A loop phenylalanine was the most distinctive residue of the binding site on TusC, a subunit of a bacterial sulfurtransferase complex. Two loops of the starting binder, a 125-residue nanobody, met around its ring. All effects reported here came from scoring the interfaces of computationally predicted structures, and none was measured.

Target sequence: MGEKKVLINICKAPFGTTFYTEGLRAGVGASAGIDENIPTILFQSDGVFYCLKDVDRTDSLAYFQSFKGMETQLYAVKEDLDERSISEDELAADITVIPRQKAFELFQENDFNMDF

Starting nanobody: QVQLVETGGGLVQAGGSLRLSCAASGRTSSLKLMAWFRQAPGTEREFVALILGKHATLYADSVKGRFVISRDNDKNMAYLQMNSLKSEDTAIYYCGASSRVRLGFGDIEEQFDYWGQGTQVTVSS

This is the structural model for those sequences.
């Protein structure tokens, strides 16, 4: 059956928008449909702010708990973290830091992407 | 309770530079977030830049590459270095601060519990 791999590409910061969780919700919902698609979550650009551990994550916590239960891969781009002066030890433990080249490879490895 | 005072505003020619300062006083040891906002006449206050802790930074697209936010926690100061100024940068600039950071929906202004009184920046063409 047509199980598809989807890349959820989150580029906008989790500030200043009432819809900031839409990308996270799309990731959780990908596995719930008839096709039961397989999500991977990629945090790029200003989206890397989603990954900080020492902030109040109340509005996003349930989505990250779902990803943990689903064993969804969560990536943040090293070059974007560096540009924003965020070190890897400031990230939640379930975030895997990857170089930009690996992020490009994720787009090739997935069947389609959704951008947020 | 925290008090914020902005300084460094003034009149500057287009293409020029200006450095704003925000001095924090009171119970400043718990501040996790400091930011700059601006408001031109007839507009809503808009986000310019924030610094989380000592180093993590986020910029509005309109100022990225031209403005640099920094912070000196020892002096309880935040700074906004503004380069390559344009007439559309003319505004009252406000410093904001918060003892906590909440990721989530809502206007970015809602992150900030403390506000300064503002400093005028005028960029002449």
């Amino acid at each position: 059956m047509g199980e598809k791999k989807v890349l959820i590409n989150i580029c906008k910061a989790p500030f200043g928008t009432t819809f900031y969780t839409e990308g996270l919700r799309a990731g959780v919902g990908a596995s719930a449909g008839i096709d039961e698609n397989i999500p991977t979550i990629l945090f790029q650009s200003d989206g890397v702010f989603y990954c900080l551990k020492d902030v109040d994550r109340t509005d996003s916590l349930a989505y990250f708990q779902s990803f943990k239960g689903m064993e969804t891969q969560l990536y943040a781009v090293k070059e974007d973290l560096d540009e924003r002066s965020i070190s890897e030890d400031e990230l939640a433990a379930d975030i895997t830091v990857i170089p930009r080249q690996k992020a490009f490879e994720l787009f090739q490895e997935n069947d389609f992407n959704m951008d947020f | 309770q925290v008090q914020l005072v902005e300084t460094g505003g003034g009149l500057v020619q287009a293409g020029g530079s200006l450095r704003l300062s925000c001095a924090a006083s009171g119970r400043t040891s718990s501040l996790k977030l400091m930011a700059w906002f601006r408001q031109a006449p007839g507009t809503e206050r808009e986000f310019v830049a924030l610094i989380l802790g000592k180093h993590a930074t986020l910029y509005a697209d309109s100022v990225k590459g031209r403005f640099v936010i920094s912070r000196d926690n020892d002096k309880n100061m935040a700074y906004l270095q503004m380069n390559s100024l344009k007439s559309e940068d003319t505004a009252i600039y406000y410093c904001g601060a918060s003892s906590r950071v909440r990721l989530g929906f809502g206007d970015i202004e809602e992150q900030f519990d403390y506000w300064g009184q503002g400093t005028q920046v005028t960029v002449s063409s």

Residues were numbered sequentially along each chain, without an antibody numbering scheme. In CDR2, binder Leu58 lay against the ring, Phe15, and against target Ala13, Asp46 and Phe49. In CDR3, binder Leu103 contacted target Pro14, Phe15, Tyr50 and Val55. Each nanobody mutant was compared with the parent sequence, meaning the best design up to that point.

The predicted effect of Gly104 to Asp and Gly106 to Ala on binding was detrimental. Both CDR3 positions kept their backbone hydrogen bonds to target Pro14 and Gly16, and Asp104 added bonds to target Tyr20 and Thr58 through Ser60. However, binder Arg102 lost its salt bridge to target Asp59. Placing a carboxylate beside that acidic residue may have outweighed the new bonds.

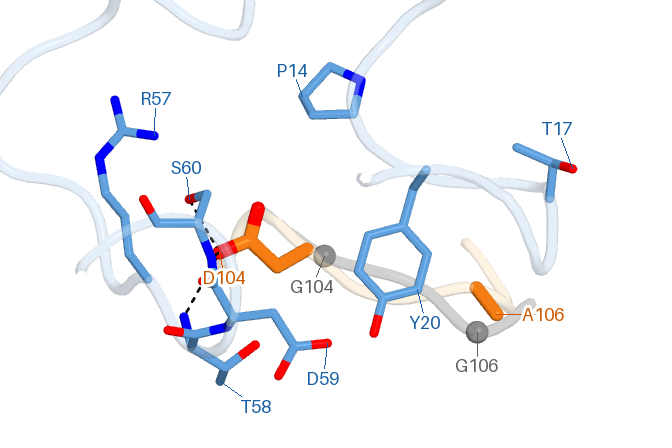
Gly104 to Asp and Gly106 to Ala near target Pro14, Tyr20 and Asp59, with old side chains gray, new ones orange and target residues blue. Only one of the repeated predictions is pictured each time, with dashes for its possible hydrogen bonds; the text goes by what most predictions agree on, which may be fewer bonds.

Following Val101 to Thr and Gly104 to Pro, the modelled complex was about equally stable, and the parent sequence was retained. Thr101, similar in shape to valine, kept the contact with target Val55 but not Phe15. Pro104, lacking an amide hydrogen, gave up the bond to target Pro14 and instead nestled among Pro14, Tyr20, Tyr50, Asp59 and Ser60. Binder Phe105 took over the backbone bond, which may have compensated.

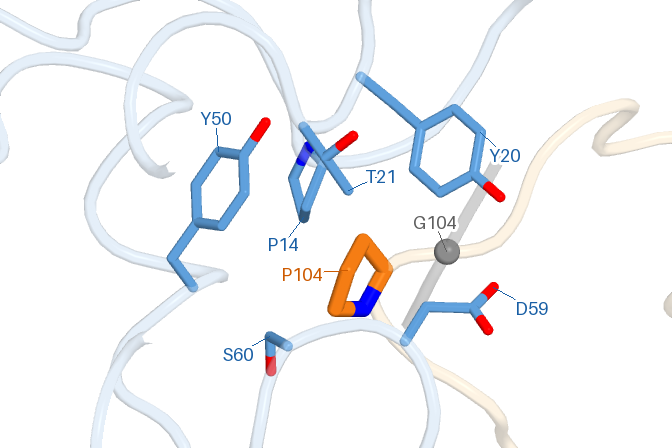
Gly104 to Pro among target Pro14, Tyr20, Tyr50, Asp59 and Ser60.

Swapping Leu52 to Val and Leu58 to Ile in CDR2 gave a weaker predicted binder. Val52 gained contact with target Phe49, but Ile58 no longer reached target Ala13 or Phe15, and binder Lys64 lost its salt bridge to target Asp46. Isoleucine branches closer to the backbone than leucine and may have filled this space less well.

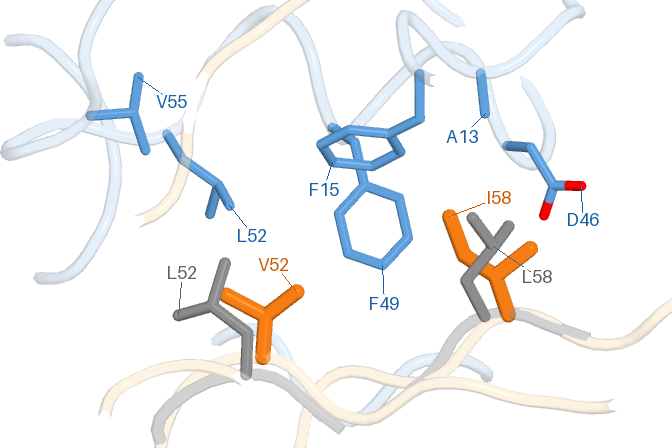
Leu58 to Ile and Leu52 to Val near target Ala13, Phe15, Asp46 and Phe49.

Tyr59 to Arg with Ile108 to Phe likely favored complex formation, and this mutant became the parent sequence. Tyr59 had only grazed target Asp46, whereas Arg59 formed a salt bridge with target Glu83. In CDR3, Phe108 kept the contact with target Phe15 and extended it to Gly16. Either mutation could have supplied the gain.

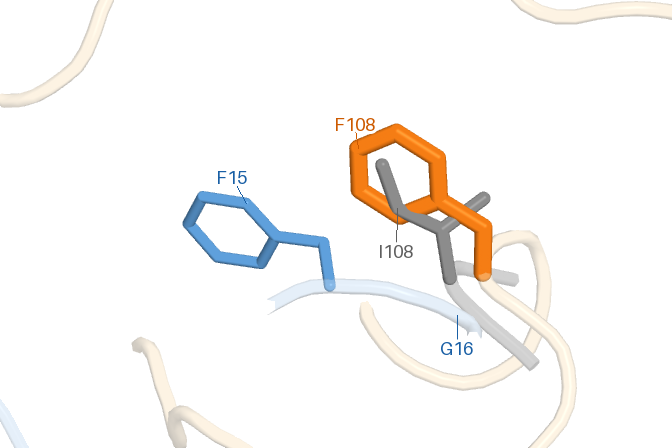
Ile108 to Phe beside target Phe15 and Gly16.

With Gly53 to Arg and Thr57 to Ile introduced, the predicted affinity rose, and both CDR2 mutations were carried forward. Ile57 preserved the backbone hydrogen bond to target Arg84 and also packed against that residue, whose long aliphatic stem can suit a hydrophobic neighbor. Position 53 made no lasting contact before or after, but the adjacent binder Lys54 gained a salt bridge to target Asp54.

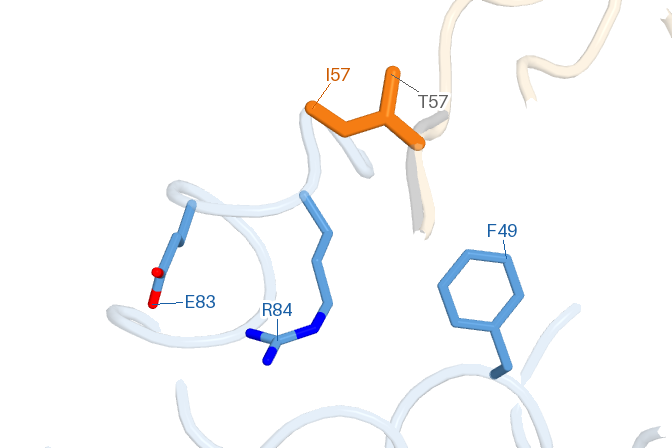
Thr57 to Ile near target Phe49, Glu83 and Arg84.

The computed effect of Arg59 to His and Gly104 to Tyr on binding was strongly detrimental. Arg59 by now only brushed target Glu83, and His59 was similarly distant from target Asp46. Tyr104 lay against target Asp59 but lost the backbone bond to Pro14, suggesting that the large ring displaced the loop. The Lys54 bridge to target Asp54 also disappeared.

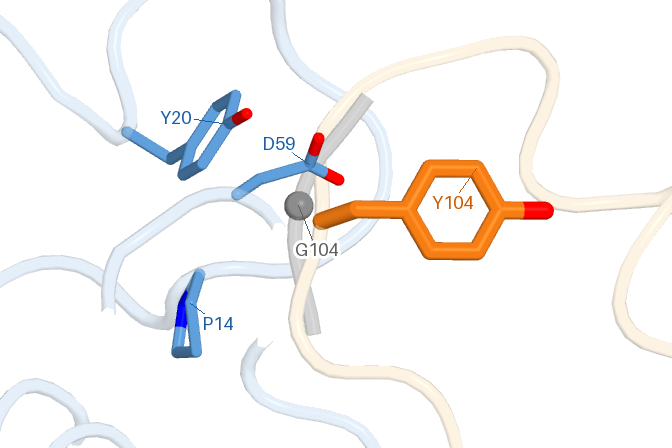
Gly104 to Tyr near target Pro14, Tyr20 and Asp59.

Following Val101 to Ile and Phe108 to Leu, the complex was predicted to be far less stable. Ile101 still touched target Val55 and bonded to the Asp56 backbone, and Leu108 still met target Phe15. The contacts did not explain so large a loss.

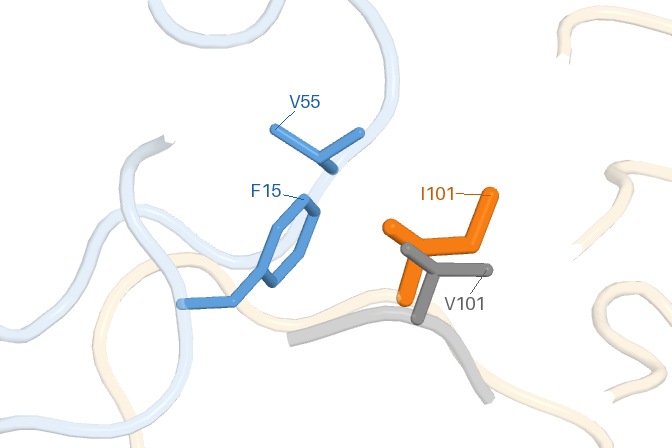
Val101 to Ile beside target Phe15 and Val55.

Exchanging Arg59 to Tyr and Gly104 to Leu produced a much weaker binder in the model. Leu104 kept the backbone bond to target Pro14 and pressed against Tyr20, Thr21, Tyr50, Asp59 and Ser60, while binder Ile57 lost its packing on target Arg84. The added contacts may have reflected crowding, although the return to Tyr59, with little target contact, could also have been costly.

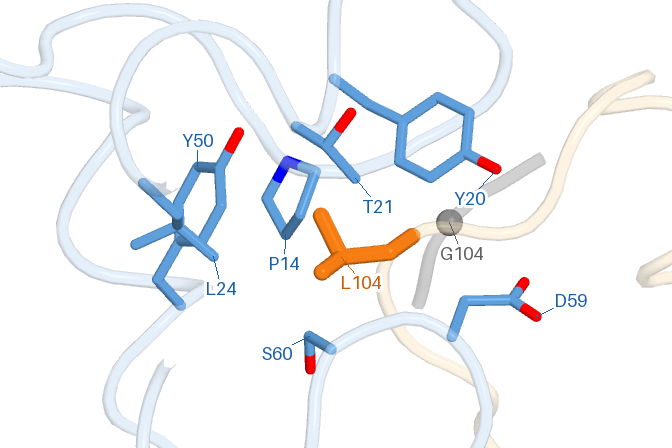
Gly104 to Leu among target Pro14, Tyr20, Thr21, Tyr50, Asp59 and Ser60.

Leu52 to Arg with Leu103 to Ile likely disfavored complex formation by a wide margin. Arg52 turned a marginal position into a contact with target Leu52 and a salt bridge with target Glu90. Ile103, however, lost target Phe15 and Tyr50, keeping Pro14, Val55 and the backbone bond to Asp56. Losing both aromatic partners plausibly cost more than the bridge returned.

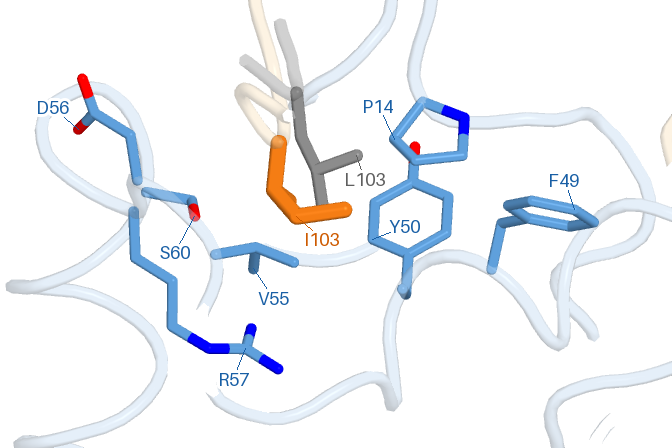
Leu103 to Ile near target Pro14, Tyr50, Val55 and Asp56.

With Leu52 to Glu and Ala56 to Thr introduced, the predicted affinity fell sharply. The binder could not be placed reliably, so no new contacts could be assigned. In the parent sequence, Leu52 had lain near target Phe49 and Leu52, and Ala56 against target Ile86. An acid near this hydrophobic patch, or extra bulk at position 56, may have been responsible.

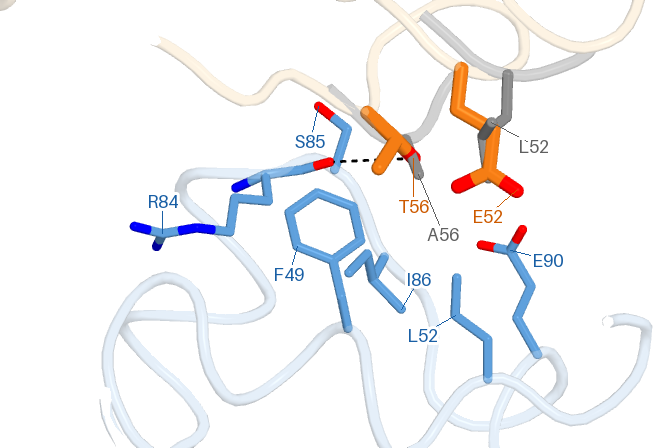
Ala56 to Thr and Leu52 to Glu, with target Phe49, Leu52, Ile86 and Glu90.

The predicted effect of Phe108 to Ile and Phe112 to Ile on binding was favorable, making this mutant the parent sequence. The restored Ile108 touched target Phe15, as Phe108 had, and position 112 had no consistent target contact in either form. Binder Leu50 gained contact with target Phe49, and binder Gln111 with Phe15, so the smaller CDR3 side chains may have let their neighbors settle closer.

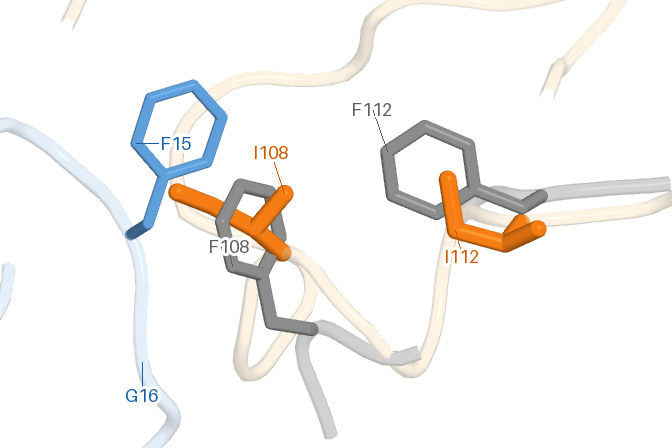
Phe108 to Ile and Phe112 to Ile, with target Phe15 and Gly16.

Following Leu58 to Phe and Gly106 to Trp, the modelled complex was less stable. Phe58 kept all of leucine's partners, and Trp106 kept the backbone bond to target Gly16 without adding any packing. Binder Leu50 and Gln111 lost their contacts with target Phe49 and Phe15, perhaps because the added bulk held them away.

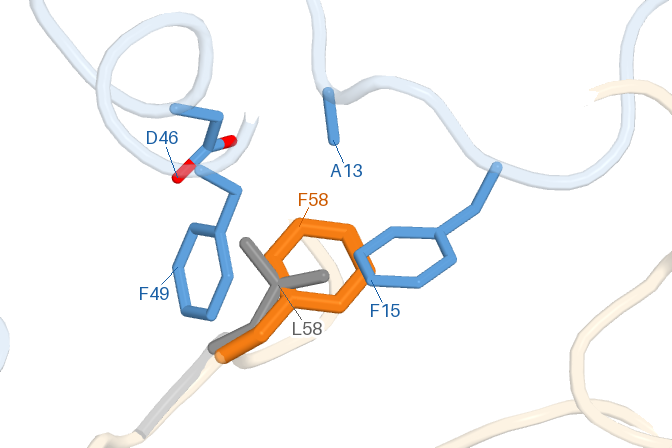
Leu58 to Phe among target Ala13, Phe15, Asp46 and Phe49.

Swapping Leu58 to Lys and Asp107 to Tyr gave a far weaker predicted binder, and its pose shifted. Lys58 left target Ala13, Asp46 and Phe49 and only skimmed Phe15 and Gly16. In CDR3, Tyr107 lost the contact that Asp107 had made with target Gly16. A charged amine probably suited leucine's largely nonpolar niche poorly, despite the nearby Asp46.

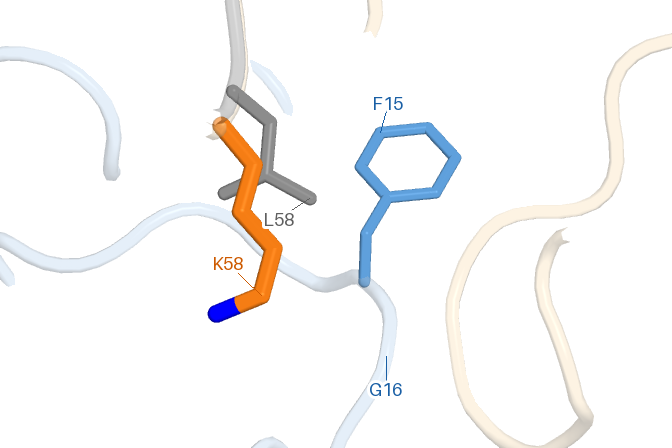
Leu58 to Lys near target Phe15 and Gly16, with the old binder laid onto the new pose.

Leu58 to Tyr with Asp107 to Phe likely disfavored complex formation. Tyr58 retained leucine's partners, while Phe107 had little contact with target Gly16. As with Phe58, binder Leu50 and Gln111 lost their hold on target Phe49 and Phe15, again suggesting that a ring at position 58 disturbed the surrounding fit.

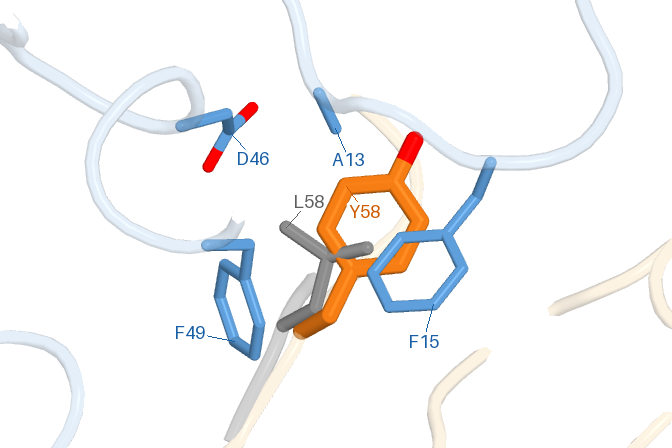
Leu58 to Tyr among target Ala13, Phe15, Asp46 and Phe49.

With Ala56 to Lys and Gln111 to Phe introduced, the computed affinity fell steeply. Lys56 kept target Ile86, reached Ser85 and formed a salt bridge with Glu90, while Phe111 preserved the contact with target Phe15. Yet binder Leu50 and Ile57 lost their packing on target Phe49 and Arg84, so the long lysine may have pried CDR2 away.

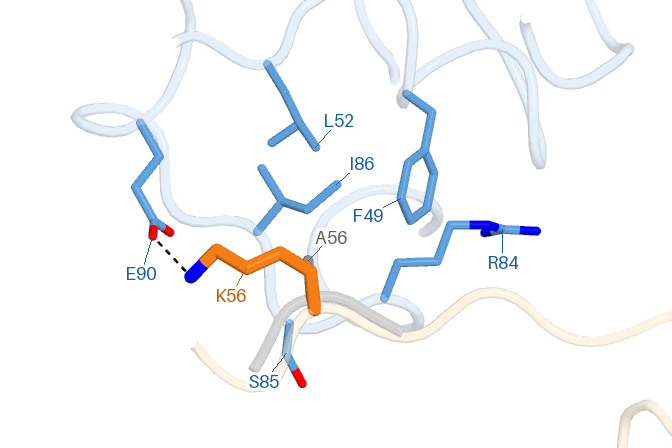
Ala56 to Lys near target Arg84, Ser85, Ile86 and Glu90.

The predicted effect of His55 to Thr and Val101 to Arg on binding was strongly detrimental. Position 55 remained at the fringe of target Arg84 and Ser85. Arg101 lost both the packing on target Val55 and the backbone bond to Asp56, and binder Arg102 switched its salt bridge from target Asp59 to Asp54. The long, charged side chain apparently unseated this part of CDR3.

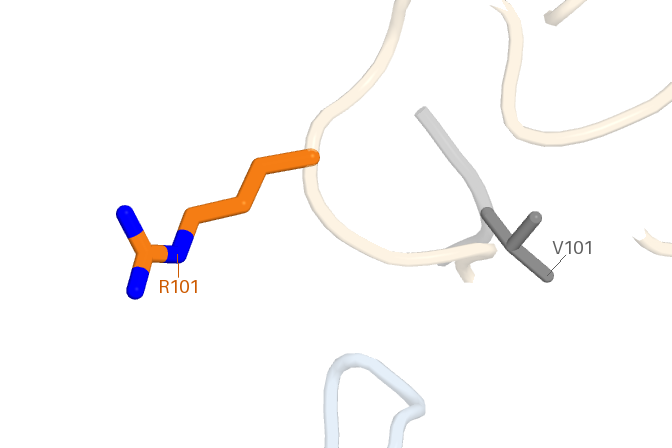
Val101 to Arg, with the old binder laid onto the new pose and no target residue close enough to be drawn.

The best design differed from the start by Gly53 to Arg, Thr57 to Ile, Tyr59 to Arg and Phe112 to Ile. It was predicted to bind far better than the starting nanobody, with a confidently modelled interface.

Final nanobody: QVQLVETGGGLVQAGGSLRLSCAASGRTSSLKLMAWFRQAPGTEREFVALILRKHAILRADSVKGRFVISRDNDKNMAYLQMNSLKSEDTAIYYCGASSRVRLGFGDIEEQIDYWGQGTQVTVSS

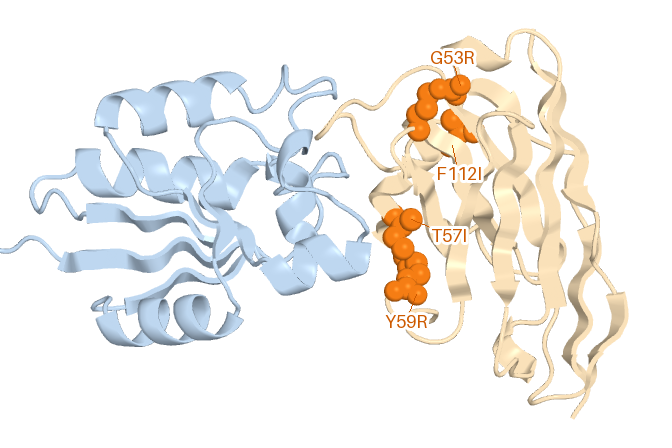
The whole final complex, with the target pale blue, the binder pale orange and side chains that differ from the start as orange spheres.

Because mutations came in pairs, preferences at single positions remained inferences. The predictions favored leucine at binder positions 58 and 103, flanking target Phe15 and reaching Phe49 and Tyr50, respectively. Binder Ile108 and Gln111 added to the cover on Phe15. CDR3 did best with compact residues along its backbone bonds: valine or possibly threonine at 101 against target Val55 and Asp56, glycine or possibly proline at 104 by Pro14, and glycine at 106 by Gly16.

In CDR2, the models favored a small Ala56 against target Ile86 and a hydrophobic Ile57 against Arg84. Binder Lys54 and Arg102 supplied positive charge for target Asp54 and Asp59, and Arg59 was retained near target Glu83. The predictions argued against early-branching, aromatic or charged replacements for the central leucines, bulk at positions 56, 101, 104 and 106, and new salt bridges gained at the expense of existing packing.